# A nanobody on the aromatic face of a cold-shock protein

The most distinctive residue of this site is a phenylalanine on a strand of the target, with other aromatic side chains close by and lysines and an aspartate around them. The target is a bacterial member of the cold-shock DNA-binding protein family, a group known for binding single-stranded nucleic acids through surface aromatics, and the sequence used may be one domain of it. The binder is a nanobody.

The target sequence: MLQEGKIKFFDSQKGFGFISPNEGNKDIFVHRNNVENLGFDQGLKDGEAVEFDVEETSKGLSAINVRSLA

The starting binder: EVQLVESGGGLVQPGGSLRLSCAASGVTLRIIAMGWFRQAPGKGREFVATHIPYDGGSRTNYADSVKGRFTISRDNAGNSVYLQMNSLRAEDTAVYYCLFILAEPGNDDELFLYWGQGTQVTVSS

Predicted complex (target, then binder):
């Protein structure tokens, strides 16, 4: 289900980051391809509020349908 | 096969220091990032620090709770990553996991996360 959180960090050139959920205590991996409306080499700012879903994959938990709330 | 072995954990008094090491073997893919996460009892795994190599340098990122006290670095070969932990506090007590993020050449759309087995750090007076 949709969750809210804040970006721990996001590296726009490498295309990944981690999200700290507002509820819960596990930081969640995010790839840029799962961030809505993110342009080429654009990134999310540290501390930016986001909405997202969590998908369990063979590689662990990943954030999907990530969108900025700012 | 990629294998990550952490070491350097232990019991230390508040204000003390420890240096964690993570040695990677079997790394044949391109290293995108290296880092450290930690998991305290009853909590989820949280971000501590990353080292992201770039041509001619690197970028590092730290959780706010450890800035100024912890330093991430790597050896010259790039297959080991270290976490120097200074001014340790009881709240730093956790199992610390290293992370390598790898990618195949020419495929930055798929990243592979490899985690170590963890090393215990206990800060107690």
């Amino acid at each position: 289900m949709l969750q809210e959180g804040k970006i721990k960090f996001f590296d726009s050139q490498k295309g990944f980051g981690f999200i700290s959920p507002n509820e819960g205590n596990k930081d969640i991996f995010v790839h840029r391809n799962n961030v809505e409306n993110l342009g080429f080499d654009q990134g999310l700012k540290d501390g930016e509020a986001v909405e997202f879903d969590v998908e369990e994959t063979s590689k662990g938990l990943s954030a999907i349908n990530v969108r900025s709330l700012a | 096969e990629v294998q990550l072995v952490e070491s350097g954990g232990g019991l230390v008094q508040p204000g003390g220091s420890l240096r964690l090491s993570c040695a990677a073997s079997g790394v044949t893919l391109r290293i995108i990032a290296m880092g450290w996460f930690r998991q305290a009892p009853g909590k989820g795994r949280e971000f501590v620090a990353t080292h992201i190599p770039y041509d001619g340098g690197s970028r590092t990122n730290y959780a706010d709770s450890v800035k100024g006290r912890f330093t991430i670095s790597r050896d010259n070969a790039g297959n080991s990553v270290y976490l120097q932990m200074n001014s340790l506090r009881a709240e730093d007590t956790a199992v610390y996991y290293c992370l390598f993020i790898l990618a195949e050449p020419g495929n930055d759309d798929e990243l592979f996360l490899y985690w170590g087995q963890g090393t215990q750090v206990t800060v107690s007076s």

Numbering runs sequentially along each chain as shown. Every structure here, and every rise, fall or tie in binding, is a computational estimate and not a measurement; whether any of these designs binds in reality is unknown.

The phenylalanine is the target's Phe16. In the starting model, binder residues from all three loops met it: Ile32 and Ala33 from CDR1, Ile52 from CDR2, and Ile101 and Leu111 from CDR3. The binder's framework covered the neighboring aromatics, with Phe37 on Phe18 and Phe47 on Phe9 and Lys8. Around this greasy center ran a polar rim. The binder's Tyr54 and Arg59 reached the target's Asp11, Glu110 paired with Lys59, and the backbones of Gly44 and Arg45 bonded to those of Asn25 and Asp27.

## The rim beside Lys14

The first design carried P53Y, in CDR2. Pro53 had met the target through its backbone, which hydrogen-bonded to Lys14. With P53Y on the binder, predicted binding was down against the incumbent, so the starting design stayed in place. Tyr53 kept the backbone bond, but its side chain found no partner on the target. Elsewhere, Ile32 lost its packing on Lys14, Gly44 its bond to Asn25 and Asn61 its packing on Phe9. The likely reason is that the added bulk brought no contact to pay for those losses.

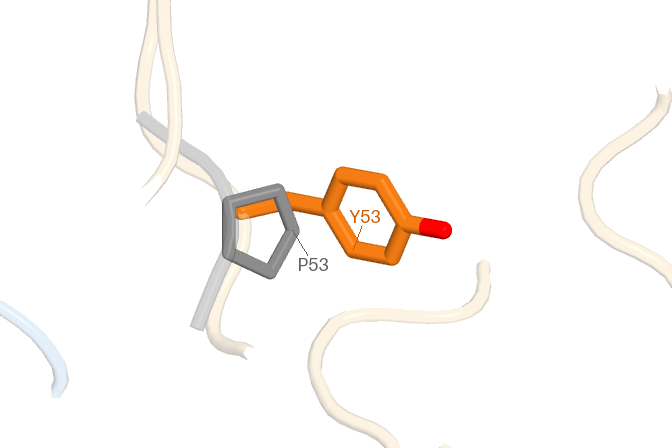
Close-up of P53Y, with the old side chain in gray and the new one in orange; target residues are blue in these views, but none is close enough to be drawn here. Only one of the repeated predictions is pictured each time, with dashes for its possible hydrogen bonds; some don't hold up in repeat predictions, and the text doesn't count them.

Next came I32L, in CDR1, where Ile32 had packed on the target's Lys14 and Phe16. After I32L, the predicted affinity for the target was lower, and the starting design was kept again. Leu32 packed on the same two residues, so the contacts do not explain the drop. Isoleucine and leucine are equal in size and differ only in shape, which may have mattered here.

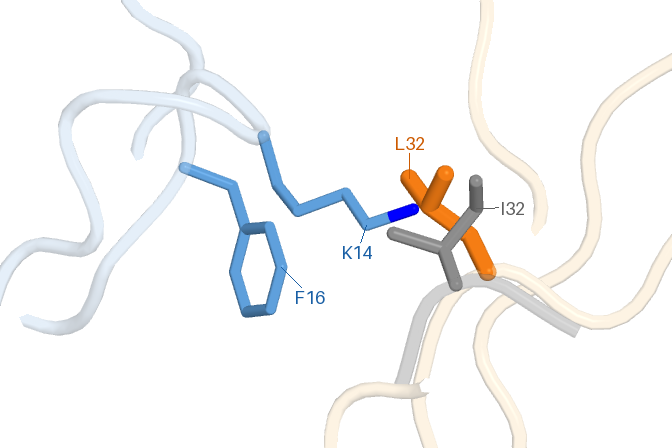
Close-up of I32L beside the target's Lys14 and Phe16.

## CDR3 over Phe16, Phe29 and His31

L111Y changed the middle of CDR3, where Leu111 had packed on the target's Phe16, Phe29 and His31. Following L111Y, the complex was predicted to be far more stable, and the mutation was carried forward as the new incumbent. Tyr111 held all three packing contacts, and its side chain added a hydrogen bond to the backbone of Lys14. The backbone of the binder's Asp109 also gained a bond to Asn33. Tyrosine probably suited the spot because it is aromatic, like its neighbors, and also carries a polar group.

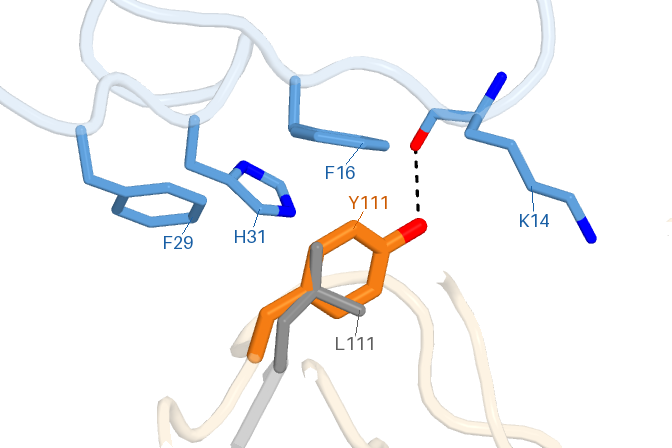
Close-up of L111Y with the target's Lys14, Phe16, Phe29 and His31.

## The polar edge at Asp11

Attention then moved to CDR2 with Y54H. Tyr54 had hydrogen-bonded to the target's Asp11 and packed on Gln13 and Lys14. The interaction made by the Y54H variant was predicted to lose strength against the incumbent, which was retained. His54 did little more than graze Gln13, although the binder's Glu110 regained a salt bridge with Lys59. The smaller ring probably covered less of this edge than tyrosine had.

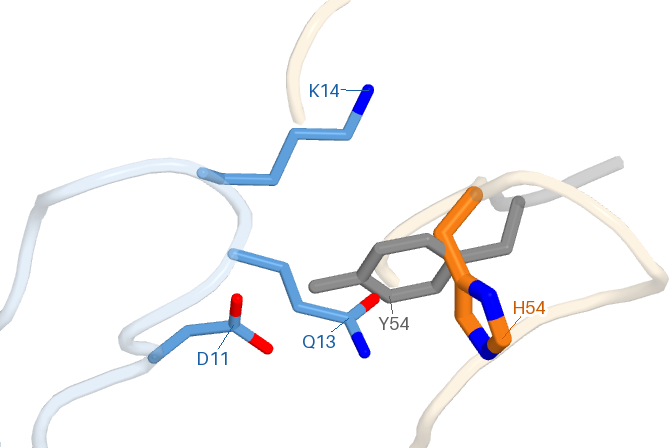
Close-up of Y54H near the target's Asp11, Gln13 and Lys14.

The following design combined I52L/D108G/L113V. Ile52 had packed on the target's Asp11, Lys14 and Phe16, Asp108 had bonded to His31 through its backbone, and Leu113 had packed on Phe29. Were the binder to take on I52L/D108G/L113V, the predicted result would be a large loss of binding, and the incumbent stood. The model did not place the changed residues reliably, so no new contacts can be described, and the three mutations cannot be told apart from this design alone.

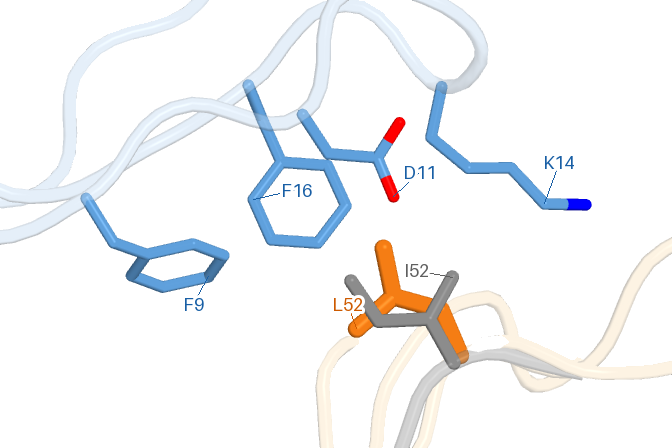
Close-up of I52L with the target's Phe9, Asp11, Lys14 and Phe16.

Y54K returned to the position that touched Asp11, Gln13 and Lys14, this time with a positive charge. With Y54K on the binder, predicted binding was down against the incumbent, and Tyr54 stayed. Lys54 made no lasting contact with the target. Asp11 might have attracted it, but Lys14, which carries the same charge, probably worked the other way.

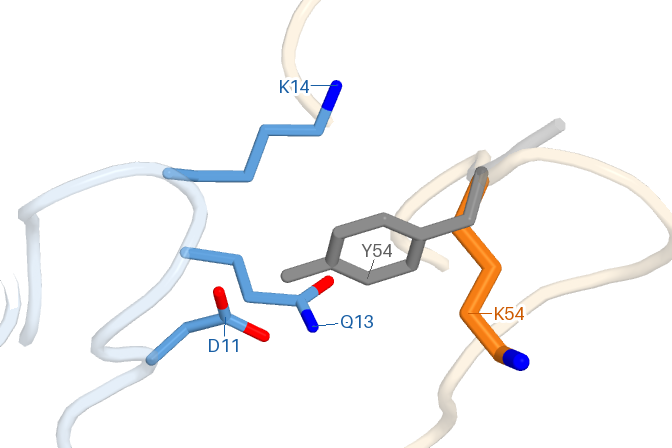
Close-up of Y54K near the target's Asp11, Gln13 and Lys14.

Histidine came back at this position within T50I/Y54H/D108Y. In the incumbent, Thr50 packed on the target's Phe9, Tyr54 made its contacts with Asp11, Gln13 and Lys14, and Asp108 held His31 through its backbone. After T50I/Y54H/D108Y, the predicted affinity for the target was about the same, and the incumbent was not replaced. Ile50 packed on both Phe9 and Phe16. His54 now bonded to Asp11 and Gln13 and packed on Gln13 and Lys14, while Tyr108 kept the backbone bond to His31. The extra greasy contact from Ile50 may have offset a cost elsewhere, but the design does not separate the three.

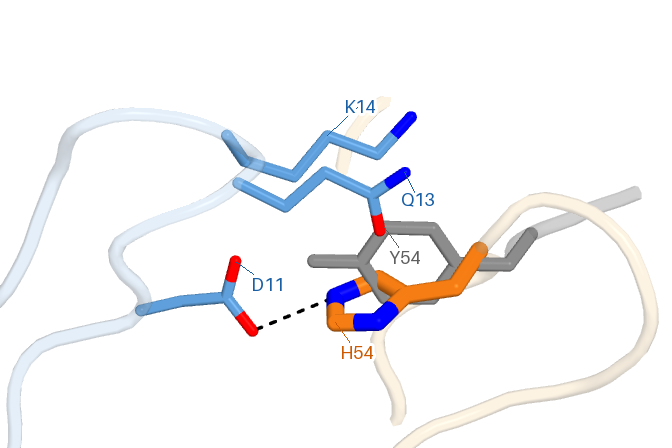
Close-up of Y54H, from the design that also carried T50I and D108Y, with the target's Asp11, Gln13 and Lys14.

## The core of CDR3 and its neighbors

Y111I put a branched aliphatic residue where Tyr111 packed on the target's Phe16, Phe29 and His31 and bonded to the backbone of Lys14. Following Y111I, the complex was predicted to be far less stable, so Tyr111 remained. Ile111 still packed on Phe29 and His31, and its backbone bonded to Lys59, while Glu110 formed a salt bridge with that same lysine. The contacts with Phe16 and Lys14 were gone, as was Asp109's bond to Asn33. An aliphatic side chain has neither the ring nor the polar group of tyrosine, which probably accounts for much of the fall.

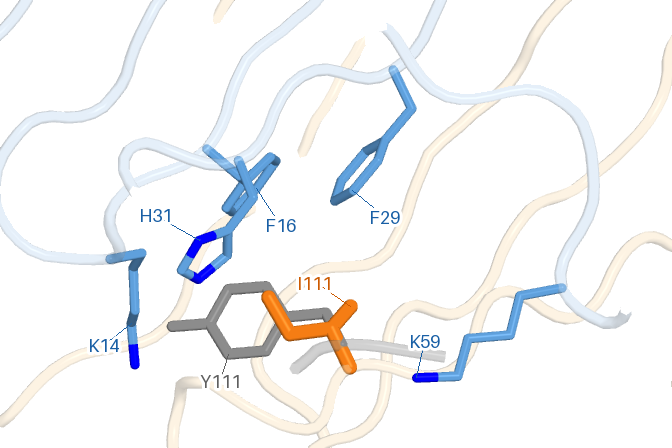
Close-up of Y111I with the target's Lys14, Phe16, Phe29, His31 and Lys59.

I32Y/Y54R/F112Y spread changes over all three loops. Ile32 packed on Lys14 and Phe16, Tyr54 served Asp11, Gln13 and Lys14, and Phe112 had no lasting contact in the incumbent. The interaction made by the I32Y/Y54R/F112Y variant was predicted to lose a great deal of strength against the incumbent, which was kept. The new residues did make contacts. Tyr32 packed as before and bonded to the backbone of Lys14, and Arg54 formed a salt bridge with Asp11 and touched Gln13; Tyr112 stayed idle. Meanwhile Tyr111 lost both its Lys14 bond and its packing on Phe16, and Asp109 lost Asn33. The new contacts may have come at the expense of Tyr111, though no single mutation can be blamed.

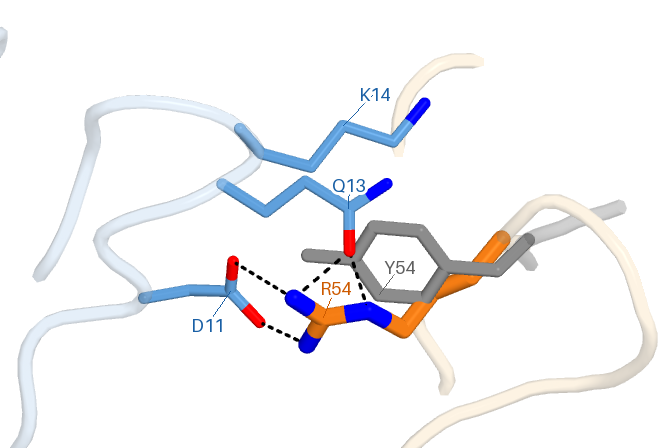
Close-up of Y54R, from the design that also carried I32Y and F112Y, with the target's Asp11, Gln13 and Lys14.

I101F/D109P/Y114F stayed within CDR3. Ile101 packed on the target's Phe16, Asp109 hydrogen-bonded to Asn33, and Tyr114 only brushed Lys59. Were the binder to take on I101F/D109P/Y114F, the predicted result would be a large loss of binding, and none of the three was adopted. The changed residues could not be placed with any certainty, so the cause stays open.

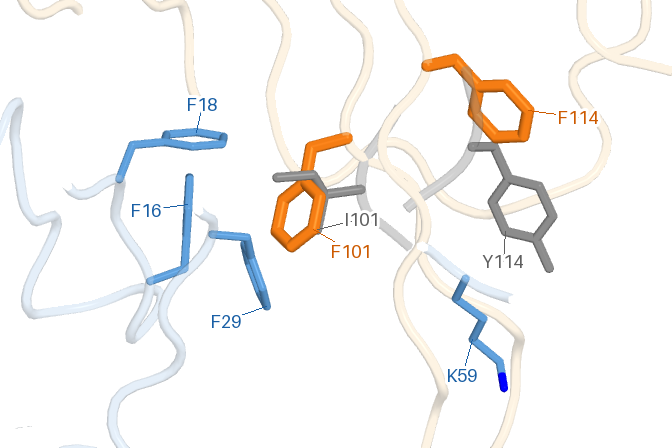
Close-up of I101F and Y114F, from the design that also carried D109P, with the target's Phe16, Phe18, Phe29 and Lys59.

L99Y tested the start of CDR3 by itself, where Leu99 packed on the target's Phe18. With L99Y on the binder, predicted binding was far down against the incumbent, and Leu99 was retained. The model gave no dependable position for Tyr99. Tyrosine is larger and more polar than leucine, and one or both properties probably suited this spot poorly.

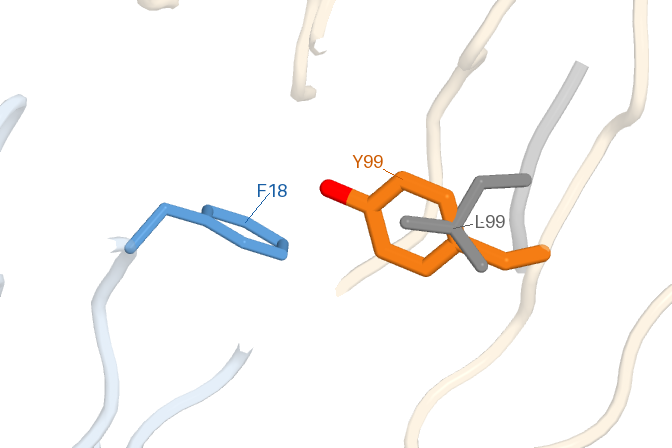
Close-up of L99Y beside the target's Phe18.

## CDR1, CDR2 and the far end of CDR3

A33T/Y54D/R59Y changed Ala33, which packed on the target's Phe16, Tyr54 with its contacts at Asp11, Gln13 and Lys14, and Arg59. In the incumbent, Arg59 no longer held the salt bridge of the starting model and only skimmed Asp11 and Gln13. After A33T/Y54D/R59Y, the predicted affinity for the target was far lower, and the incumbent continued unchanged. No new contact could be read with confidence. An aspartate facing the target's Asp11 would be expected to repel it, but the other two changes may have contributed.

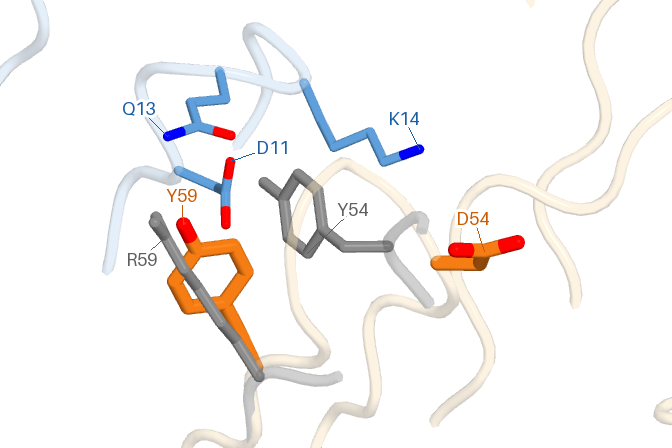
Close-up of R59Y and Y54D, from the design that also carried A33T, laid onto the earlier design's pose with the target's Asp11, Gln13 and Lys14.

A33V/Y54D/Y111F altered Ala33 and Tyr54 again, along with Tyr111, which packed on Phe16, Phe29 and His31 and bonded to Lys14's backbone. Following A33V/Y54D/Y111F, the complex was predicted to be far less stable, and the incumbent held. The placement was again too uncertain to interpret. Phenylalanine keeps the ring of tyrosine but cannot make its side-chain hydrogen bond, though that loss cannot be separated from the other two changes.

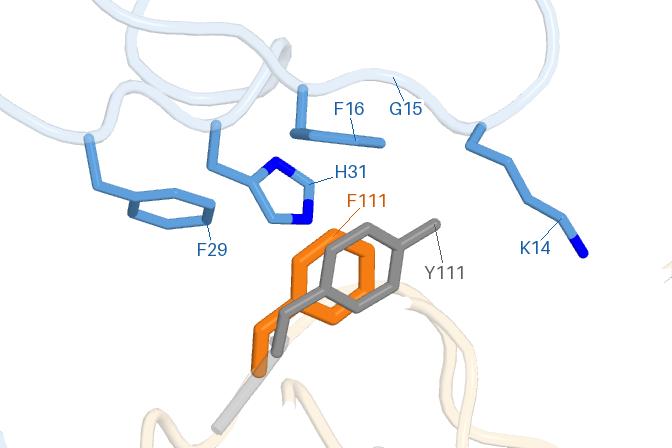
Close-up of Y111F, from the design that also carried A33V and Y54D, with the target's Lys14, Gly15, Phe16, Phe29 and His31.

R59Q/E110H/F112D worked on the periphery. Arg59 skimmed Asp11 and Gln13, Glu110 came just within reach of His31, and Phe112 had no lasting partner. The interaction made by the R59Q/E110H/F112D variant was predicted to lose much of its strength against the incumbent, which remained. Gln59 scarcely met Asp11 and His110 met nothing steadily, while Asp112 packed on Lys59. The backbone bonds from Asp108 to His31 and from Asp109 to Asn33 both disappeared, and their loss probably weakened this end of CDR3.

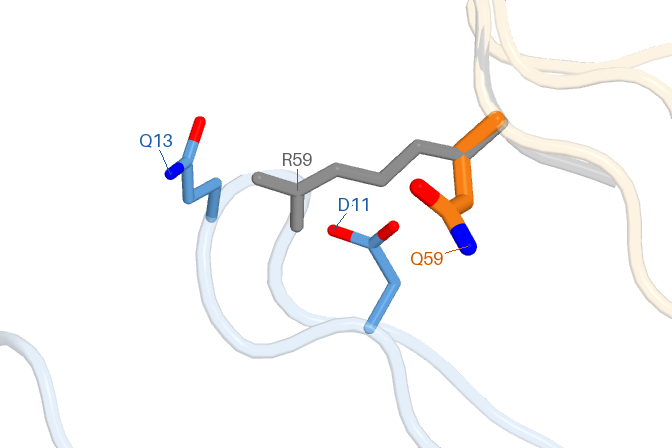
Close-up of R59Q, from the design that also carried E110H and F112D, with the target's Asp11 and Gln13.

T50I/Y54H/R59A paired two mutations seen earlier with a new one. Thr50 packed on Phe9, Tyr54 held Asp11, Gln13 and Lys14, and Arg59 made only its glancing contacts. Were the binder to take on T50I/Y54H/R59A, the predicted result would be a plain improvement in binding, and all three were carried forward beside Tyr111. Ile50 packed on Phe9 and Phe16. His54 bonded to Asp11 and packed on Asp11, Gln13 and Lys14, and Ala59 barely reached Asp11. The backbone bond from Asp109 to Asn33 was lost. Greasy contact by Ile50 with two phenylalanines probably helped, but the share owed to each mutation is unknown.

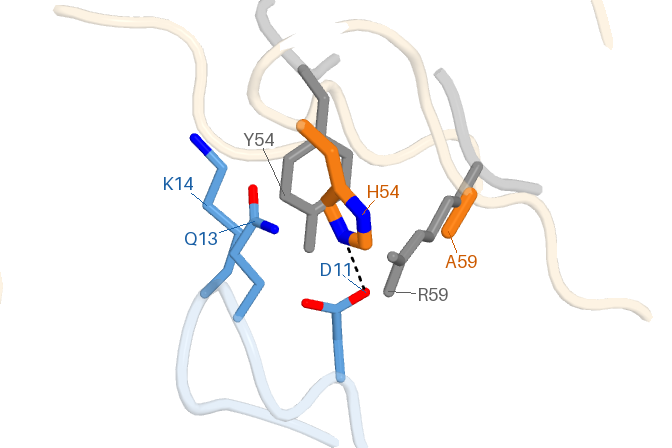
Close-up of Y54H and R59A, from the design that also carried T50I, with the target's Asp11, Gln13 and Lys14.

## Back to the aromatic center and its border

Y111D placed an acid where Tyr111 packed on Phe16, Phe29 and His31 and bonded to the backbone of Lys14. With Y111D on the binder, predicted binding was far down against the incumbent, and Tyr111 stayed. Asp111 still packed on Phe29 and His31 but lost Phe16 and the Lys14 bond. A small charged side chain is probably a poor substitute for an aromatic ring among phenylalanines.

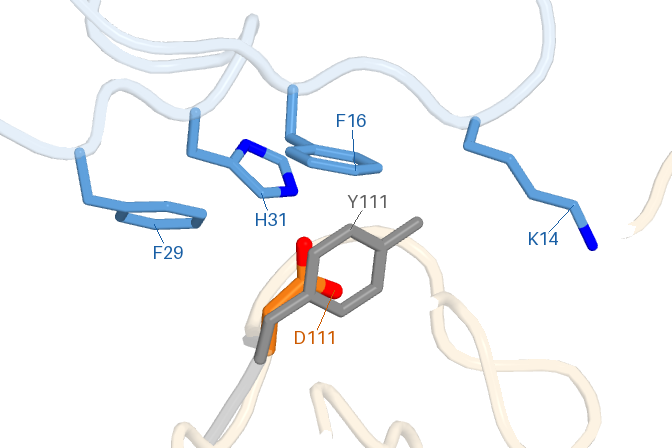
Close-up of Y111D with the target's Lys14, Phe16, Phe29 and His31.

P53M/Y111K/L113R changed Pro53, with its backbone bond to Lys14, Tyr111 at the aromatic center, and Leu113, which packed on Phe29. After P53M/Y111K/L113R, the predicted affinity for the target was far lower, and the incumbent was kept. Met53 scarcely touched Lys14. Lys111 kept the bond to Lys14's backbone and its packing on Phe16 and Phe29 but lost His31. Arg113 packed on Phe29 and Lys59 and bonded to Ser62, while Ile32 lost Phe16. Two new positive charges near the target's lysines were probably unfavorable, though the effects cannot be divided among the three mutations.

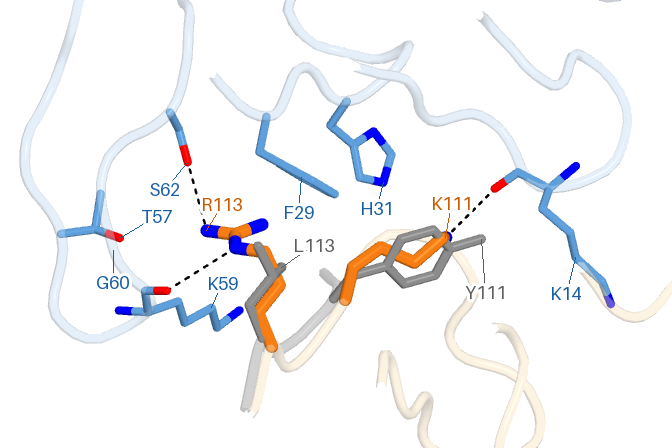
Close-up of Y111K and L113R, from the design that also carried P53M, with the target's Lys14, Phe29, His31, Thr57, Lys59, Gly60 and Ser62.

I52L, seen earlier in a triple, was now made alone. Ile52 packed on Asp11, Lys14 and Phe16. Following I52L, the complex was predicted to be far less stable, and Ile52 remained. Leu52 had no reliable placement, so the contacts offer no explanation. The result does suggest that I52L could have caused much of the earlier triple's loss, leaving D108G and L113V unjudged.

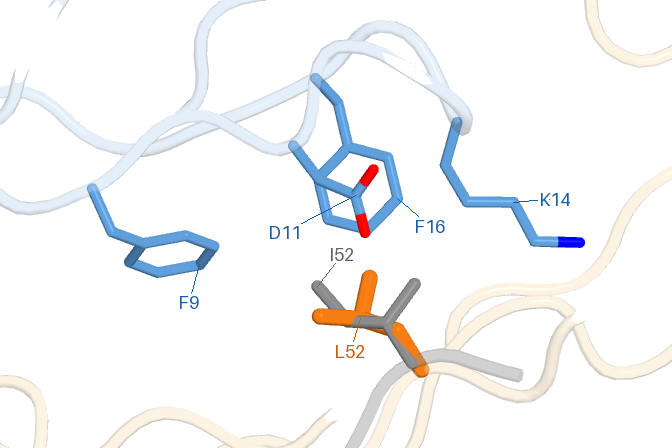
Close-up of I52L, made alone, with the target's Phe9, Asp11, Lys14 and Phe16.

I50T/H54R/N107D reversed one recent change and altered two other positions. Ile50 packed on Phe9 and Phe16, His54 bonded to Asp11 and packed on Asp11, Gln13 and Lys14, and Asn107 had no lasting contact. The interaction made by the I50T/H54R/N107D variant was predicted to lose strength against the incumbent, which was retained. Thr50 kept Phe9 but not Phe16. Arg54 formed a salt bridge with Asp11 and touched Gln13 but no longer packed on Lys14, and Asp107 remained without a partner. The smaller, more polar threonine probably gave up useful greasy contact.

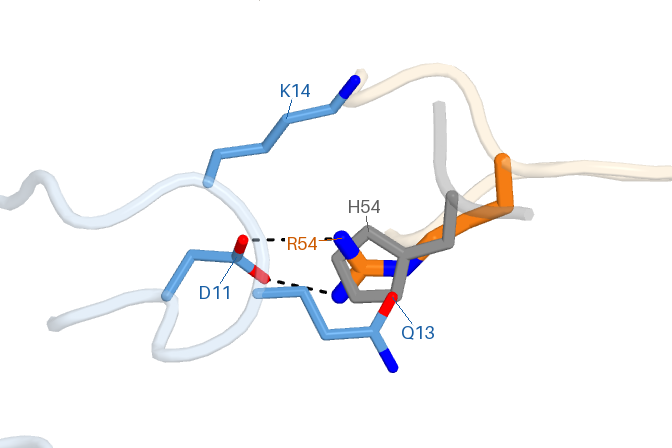
Close-up of H54R, from the design that also carried I50T and N107D, with the target's Asp11, Gln13 and Lys14.

The best design overall therefore carried T50I/Y54H/R59A/L111Y relative to the start, and was predicted to bind far better than it.

The final binder: EVQLVESGGGLVQPGGSLRLSCAASGVTLRIIAMGWFRQAPGKGREFVAIHIPHDGGSATNYADSVKGRFTISRDNAGNSVYLQMNSLRAEDTAVYYCLFILAEPGNDDEYFLYWGQGTQVTVSS

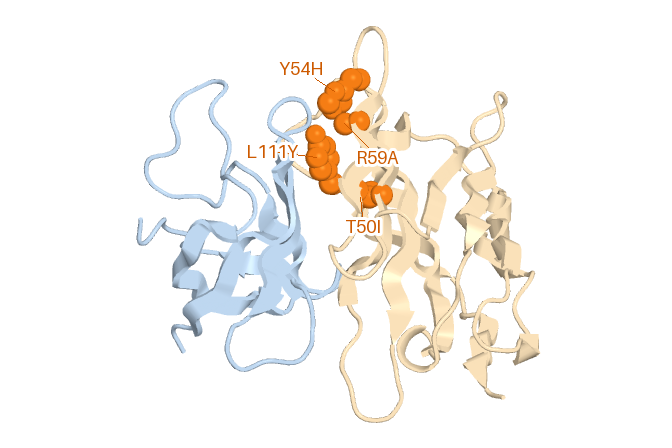
The whole final complex, with the target in pale blue, the binder in pale orange and the side chains that differ from the start as orange spheres.

## What this target wants from a binder

The predictions favored a greasy, closely matched center around Phe16, with polar contacts at its border. Position 111 mattered most clearly. Tyrosine, which combined a ring with a hydrogen bond to Lys14's backbone, was predicted to be far better than leucine, isoleucine or aspartate in single changes. Phenylalanine and lysine also fared badly there, but only alongside other mutations.

Around that center, the predictions favored keeping Ile52 and Leu99, since I52L and L99Y were each costly alone, and keeping Ile32, where leucine was plainly worse. Ala33, Ile101 and Leu113 also faced target phenylalanines. Every design that changed them lost heavily, but always in company, so caution is advised there more than certainty. At position 50, isoleucine looked preferable to threonine because it reached both Phe9 and Phe16, although it was never tested by itself.

At Asp11, contact seemed to need more than charge. With Thr50 and Arg59 in place, tyrosine at position 54 was favored over histidine or lysine, yet histidine belonged to the best design once Ile50 and Ala59 were present. Arginine formed a salt bridge with Asp11 in two losing combinations, and aspartate appeared only in designs that fell far.

Pro53 was best left alone, since tyrosine added bulk without contact. The backbone bonds to Asn25, Asp27 and His31 also deserve protection. The predictions advise against small or charged residues in place of Tyr111, and against assuming that leucine can stand in for isoleucine.